A binder at this site must satisfy two kinds of chemistry at once: the backbone of a strand, which needs hydrogen-bond partners, and nonpolar helical side chains, which need covering, all with charged residues close by. The target is a ferrous iron transporter FeoA-like domain-containing protein from Tissierellia, and the binder is a 119-residue nanobody. All structures and changes in binding described here are computed, and none has been checked by experiment.

Target sequence: MNLALVPLNEDFEIIKIKSIKDDAQKKLLNNMGFVEGALVSVVSESHGNLIVKIKGSRVAIGKDIAMRIMVNHI

Starting nanobody: QLQLVESGGGLVQAGGSLRLSCTASGRTYWMGWFRQGPGKEREFVALIDRSGGITRYADSVKGRFTISRDNAKNTLYLQMNSLKSEDTAVYYCAASNVDGEFVIPLDYWGKGTRVTVSS

Predicted starting complex, target first:
Amino acid sequence: MNLALVPLNEDFEIIKIKSIKDDAQKKLLNNMGFVEGALVSVVSESHGNLIVKIKGSRVAIGKDIAMRIMVNHI
Amino acid sequence: QLQLVESGGGLVQAGGSLRLSCTASGRTYWMGWFRQGPGKEREFVALIDRSGGITRYADSVKGRFTISRDNAKNTLYLQMNSLKSEDTAVYYCAASNVDGEFVIPLDYWGKGTRVTVSS
């Protein structure tokens, strides 16, 4: 399932990140720790736009990017 | 280093209003408000883009809170109306050091300003 669909305030594991056309945004995701195997939780959602917590940091993720981040329940 | 200083917190009765301010020491892009109530995780309140054209709100504050900014003063605002006891929290200003559209790291935080809503 993608990150935009998960229940709030639960840890999920990133299994795949689909291709992202904007290299600057792709690099930012990687630098923030959005990589395969990383734990992520969604702390706010509105119409697919997210506030996520990863590695103790908070990142606002737009709907289009959130749908490209594939996760599994731990 | 970018510094964020919140002000405007205080004690207010339910149904009342408060306006929070956050002054940034330098250039900011996306900015936002978060809050942490007693015994709770820090939660999202509102977010605004560089120009002020795009805003997002937590469902719990929609229609009651308005985020705005004055870039000439490097200042972010939160107008809080129709306050409820559950709005009692420390309110934090947050900012990004990058001008993104869909990935917005919120790496800069103020020390917070306390809002207490009495019934």

Residues are numbered sequentially along each chain, not by an antibody scheme. In the starting model, Phe102, Ile104 and Leu106 of the nanobody's third hypervariable loop (CDR3) form backbone hydrogen bonds with target Gly62, Ala60 and Arg58, respectively. Nearby loop side chains meet the target's helices, while framework residues rest against its strands. Each round compares one mutation with the running best.

## Round 1: I104V

Binder Ile104 pairs with the backbone of target Ala60 and also lies against that residue. Shortening it by one carbon with I104V sharply reduces predicted binding, so the starting design remains the running best. The variant cannot be placed reliably on the target, which leaves no contacts to explain so large an effect.

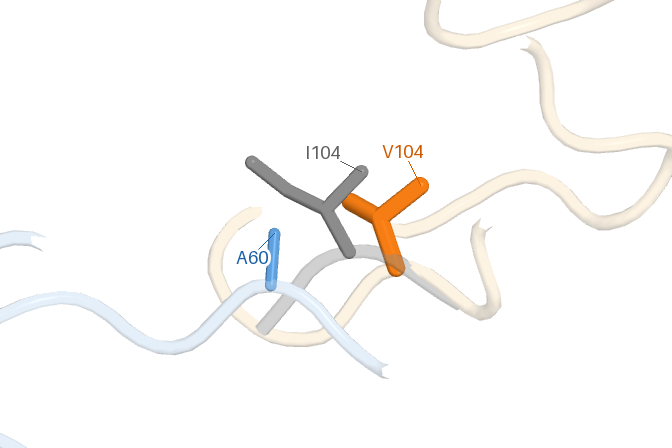
I104V beside target Ala60, with the old side chain gray, the new one orange and the target blue, as in all close-ups. Dashes in these pictures mark polar contacts in a single prediction; the text follows the consensus of the predictions, so the two can differ.

## Round 2: F102Q

F102Q puts an amide in place of a CDR3 ring that touches target Gln25 and Ile65. Predicted binding is improved, and the mutation is kept. Gln102 retains both contacts and the backbone bond to target Gly62, and now also fits against Gly62, although binder Val98 loses touch with target Leu28. A flexible polar side chain may suit this partly polar spot better than a ring.

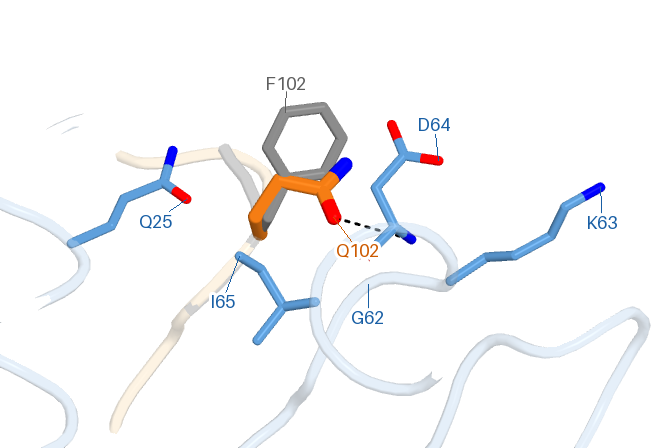
F102Q with target Gln25, Gly62, Asp64 and Ile65.

## Round 3: L106I

Binder Leu106 meets the target strand through a backbone hydrogen bond to Arg58, and L106I moves its side-chain branch closer to the main chain. This improves predicted binding and is carried forward. Ile106 keeps the bond and adds packing against Arg58, while binder Val98 regains target Leu28. Branching at the beta carbon favors an extended backbone, which may steady the pairing.

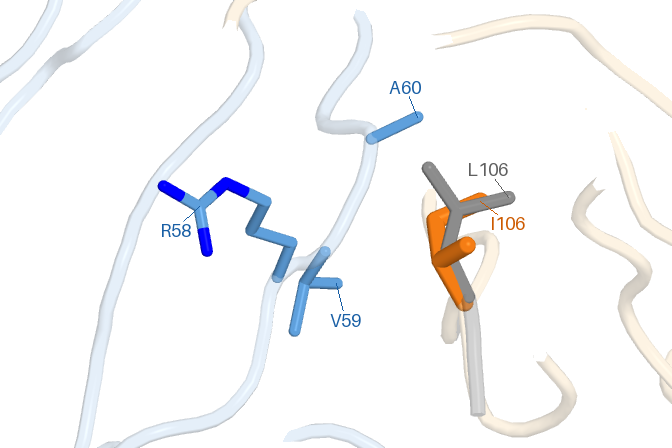
L106I alongside target Arg58, Val59 and Ala60.

## Round 4: V103L

V103L enlarges binder Val103, which sits in a nonpolar cluster of target Leu28, Leu29, Ile61 and Ile65. Predicted binding is reduced, and valine stays. Leu103 still touches both leucines and reaches target Met32, but gives up Ile61 and Ile65. Its shape appears to favor one side of the cluster at the expense of the other.

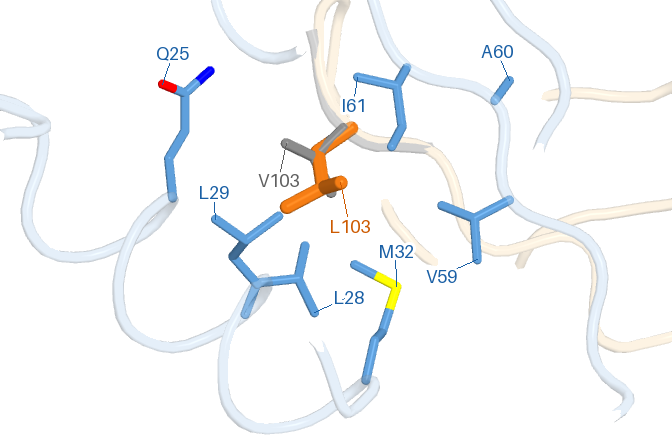
V103L among target Leu28, Leu29, Met32 and Ile61.

## Round 5: V98Y

Binder Val98 leans on Leu28 in a target helix, and V98Y offers a much larger aromatic side chain there. With predicted binding essentially unchanged, the running best stands. Tyr98 touches the same leucine, and a hydrogen bond from binder Gln102 to the backbone of target Asp64 is lost. The ring finds no new partner, which may be why it brings no benefit.

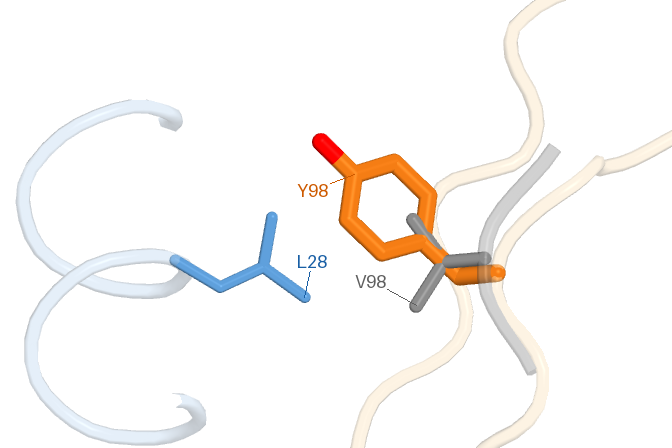
V98Y next to target Leu28.

## Round 6: V103I

V103I adds one carbon to the binder valine that contacts target Leu28, Leu29, Ile61 and Ile65, preserving its beta branch. The result is improved predicted binding and a new running best. Ile103 touches target Gln25, Leu28, Leu29 and Ile65, although this model lacks the Ile61 contact and the bond from binder Gln102 to target Asp64. Unlike leucine, isoleucine seems to add reach while still spanning the cluster.

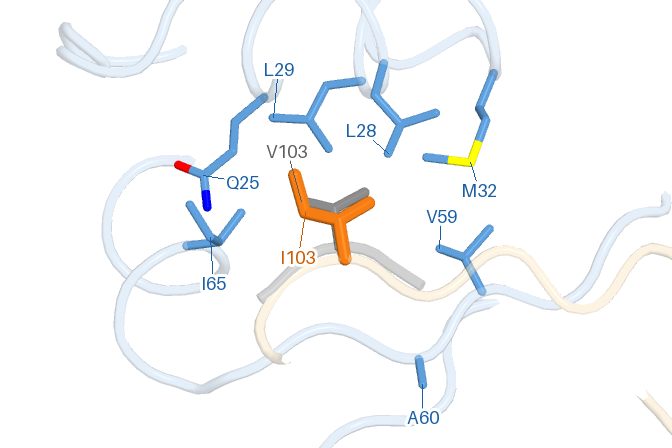
V103I with target Gln25, Leu28, Leu29 and Ile65.

## Round 7: G100N

Binder Gly100 has no lasting contact with the target, and G100N gives it a short amide side chain. Predicted binding improves, so the mutation joins the running best. Asn100 settles against target Leu28 as binder Pro105 leaves that residue, and binder Gln102 recovers its bond to target Asp64. The gain could come from these contacts or from a less flexible loop.

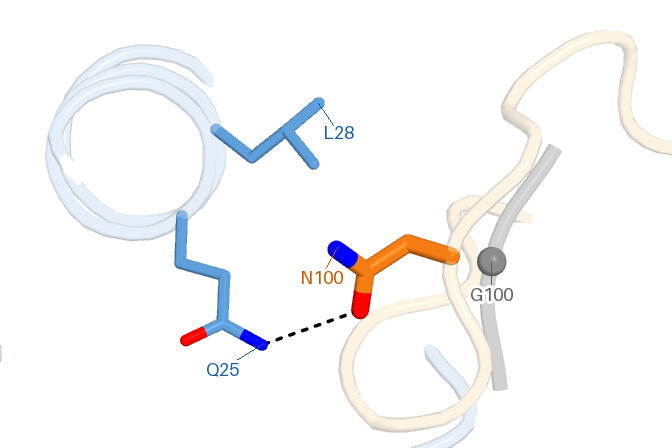
G100N near target Gln25 and Leu28.

## Round 8: I104M

I104M replaces the branched binder side chain over target Ala60 with a longer, unbranched one. A large reduction in predicted binding follows, and isoleucine is retained. Met104 keeps both the backbone bond and the packing at Ala60, and binder Ile103 even gains target Met32. The contacts do not explain the loss, though methionine may hold the paired segment less firmly.

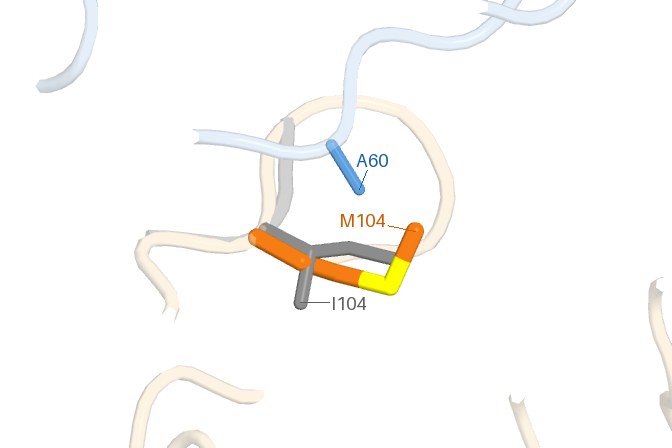
I104M beside target Ala60.

## Round 9: P105I

Binder Pro105 touches target Met32 and lies between two strand-pairing residues. P105I removes its ring while keeping the position nonpolar. Predicted binding is greatly reduced, and the mutation is dropped. Ile105 still meets Met32, but binder Gln102 loses its packing against target Gly62 and its hydrogen bonds to Gly62 and Asp64. A new bond from binder Arg56 to target Asn49 does not compensate. Proline probably sets a loop shape on which its neighbors depend.

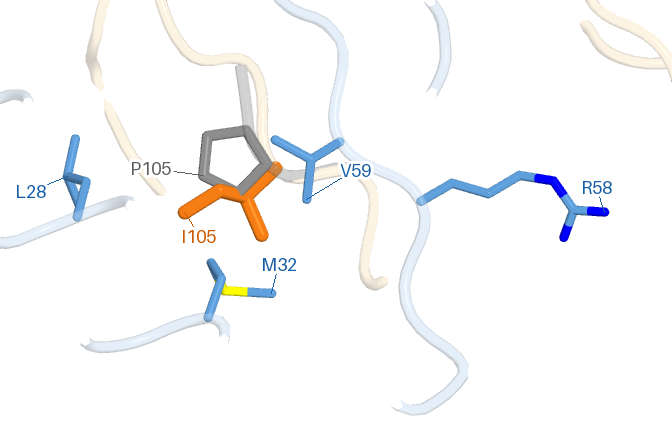
P105I with target Leu28, Met32, Arg58 and Val59.

## Round 10: I104A

I104A trims binder Ile104, the partner of target Ala60, to a methyl side chain. This reduces predicted binding and is not kept. Ala104 holds the backbone bond but loses the packing, and binder Asp59 loses a hydrogen bond to target Ser46. Because alanine costs less than valine or methionine did in their rounds, size alone is a poor explanation, and the particular shape of isoleucine may matter.

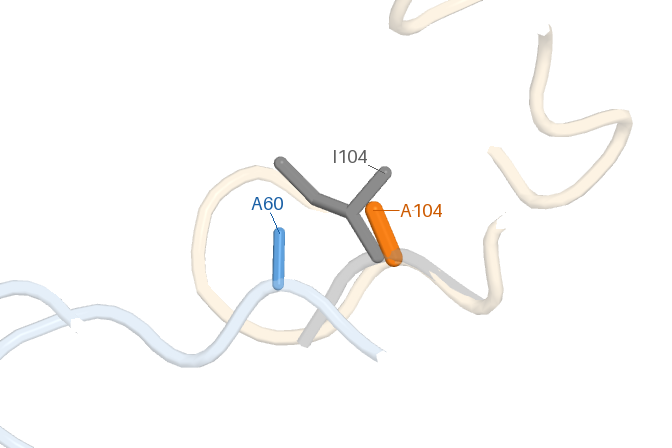
I104A next to target Ala60.

## Round 11: R56F

Outside CDR3, binder Arg56 rests against Asn49 on a target strand, and R56F exchanges its charged side chain for an aromatic one. Predicted binding is reduced, so arginine stays. Phe56 only grazes Asn49. A long, flexible polar side chain probably matches that amide better than a rigid nonpolar ring.

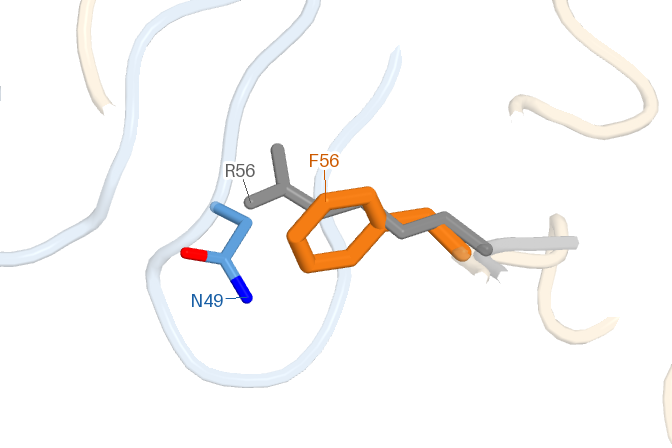
R56F beside target Asn49.

## Round 12: N100R

N100R places a long, positively charged residue where binder Asn100 touches target Leu28. The variant shows reduced predicted binding and is set aside. Arg100 forms a salt bridge with target Asp22 and contacts Gln25, but neither it nor binder Val98 now touches Leu28. A salt bridge that is likely exposed to water may not repay the loss of nonpolar packing.

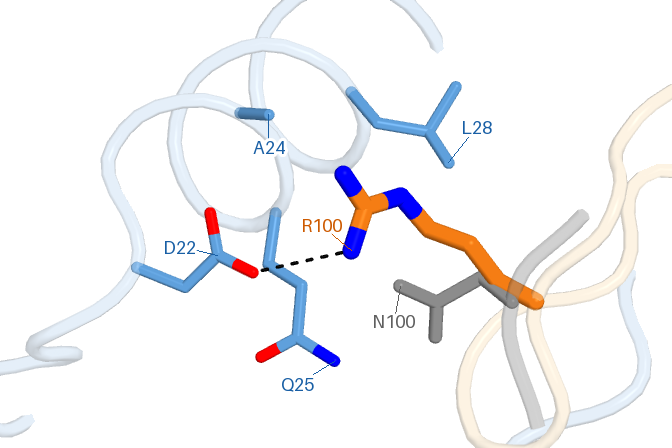
N100R with target Asp22, Ala24, Gln25 and Leu28.

## Round 13: I103L

In the running best, binder Ile103 contacts target Gln25, Leu28, Leu29, Ile61 and Ile65. I103L, which shifts the branch without changing size, reduces predicted binding and is not adopted. Leu103 gains target Met32 but loses Gln25 and Ile65, and binder Asn100 comes away from target Leu28. As in round 4, leucine reaches Met32 and leaves Ile65, suggesting that a beta branch helps span the site.

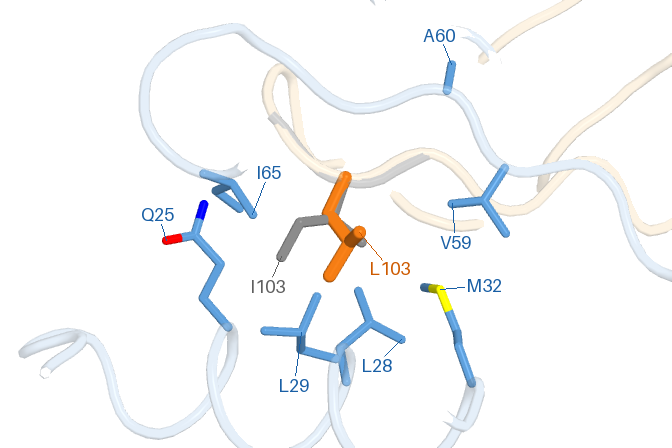
I103L among target Gln25, Leu28, Leu29, Met32 and Ile65.

## Round 14: Q102H

Q102H substitutes an imidazole for the amide of binder Gln102, which touches target Gly62 and Ile65 and bonds to the backbones of Gly62 and Asp64. Predicted binding is reduced, leaving glutamine in place. His102 preserves only the backbone bond to Gly62, although binder Arg56 gains a hydrogen bond to target Asn49. Since glutamine outranks both rings tried here, its reach and flexibility seem to matter beyond polarity alone.

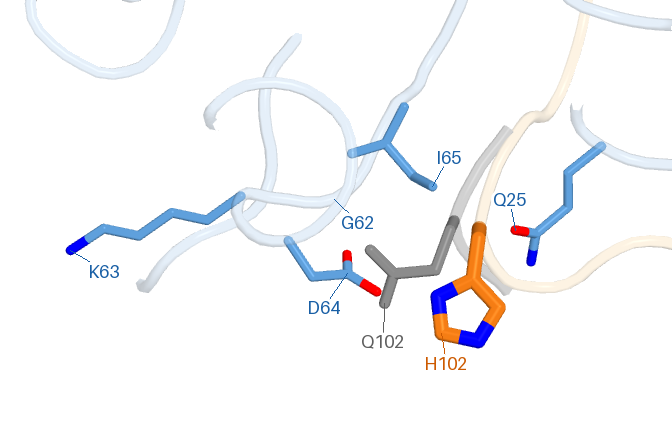
Q102H with target Gln25, Gly62, Asp64 and Ile65.

## Round 15: P105F

P105F installs an aromatic side chain where binder Pro105 meets target Met32. Predicted binding is strongly reduced, and proline is retained. Modelling yields no dependable arrangement of the complex, so new contacts cannot be assigned. Losing proline's backbone constraint is a plausible cause, perhaps compounded by bulk.

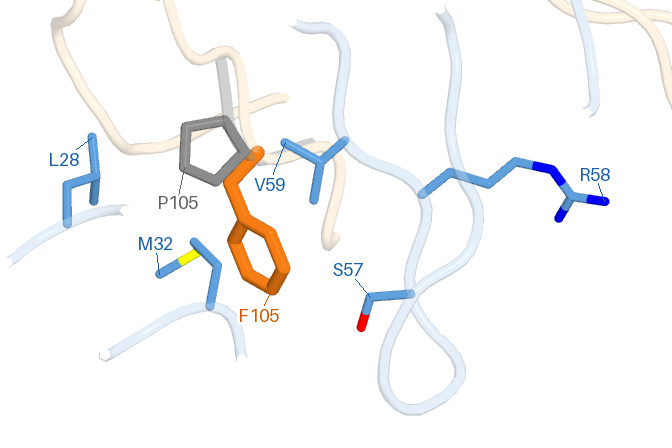
P105F near target Leu28, Met32, Arg58 and Val59.

## Round 16: P105W

P105W replaces the same binder proline, next to target Met32, with the largest aromatic residue. The reduction in predicted binding is again large, and the running best stands. This variant also lacks a trustworthy bound position. That isoleucine, phenylalanine and tryptophan all fare poorly suggests that extra nonpolar surface cannot replace proline's compact ring.

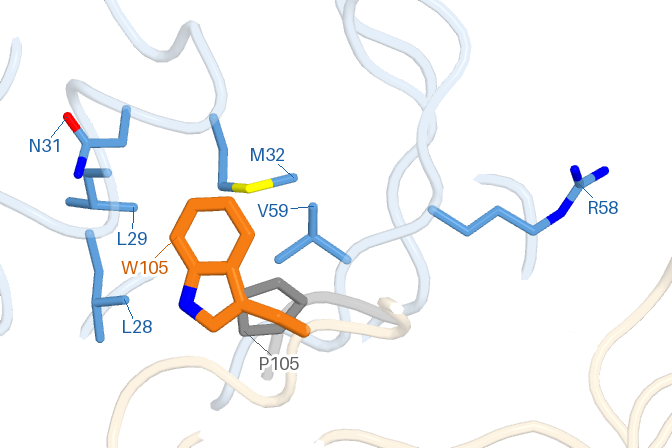
P105W laid onto the earlier design's pose, with target Leu28, Leu29, Asn31, Met32, Arg58 and Val59.

## The overall best design

The best design combines F102Q, L106I, V103I and G100N. Its predicted binding is greatly improved over the start, and its interface is modelled with confidence.

Final sequence: QLQLVESGGGLVQAGGSLRLSCTASGRTYWMGWFRQGPGKEREFVALIDRSGGITRYADSVKGRFTISRDNAKNTLYLQMNSLKSEDTAVYYCAASNVDNEQIIPIDYWGKGTRVTVSS

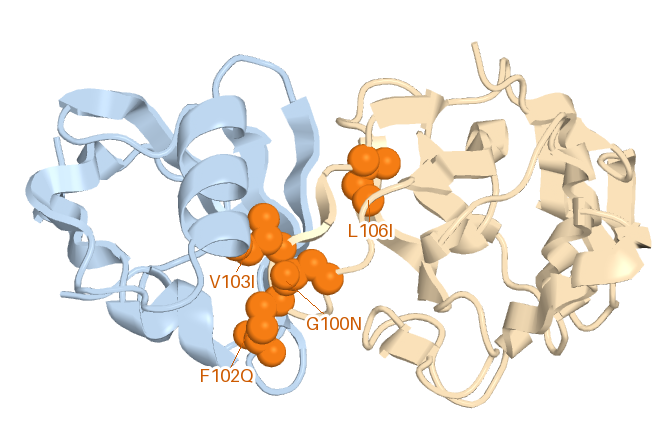
The whole final complex, with the target pale blue, the binder pale orange and side chains that differ from the start as orange spheres.

## What the target wants from a binder

The predictions favor a CDR3 whose backbone at positions 102, 104 and 106 pairs with target Gly62, Ala60 and Arg58. Along this stretch they prefer a flexible glutamine at 102, beta-branched isoleucines at 103, 104 and 106, and proline at 105. Binder Ile103 bridges the target's nonpolar cluster from Leu28 to Ile65, while Val98 and a compact Asn100 cover target Leu28.

Outside the loop, the predictions favor arginine over phenylalanine at binder position 56. The model also places binder Phe34, Phe44 and Trp109 over the patch formed by target Ile51 and Arg58, and pairs binder Glu41 with target Lys53 and binder Asp59 with target Ser46, though no round varies these residues.

The changes most to avoid are replacing binder Pro105 or Ile104, which produces the largest predicted losses. Leucine at 103, a ring at 102 and arginine at 100 are also disfavored, and tyrosine at 98 offers no advantage. Overall, the predictions favor side-chain shape and preserved backbone pairing over added bulk or charge.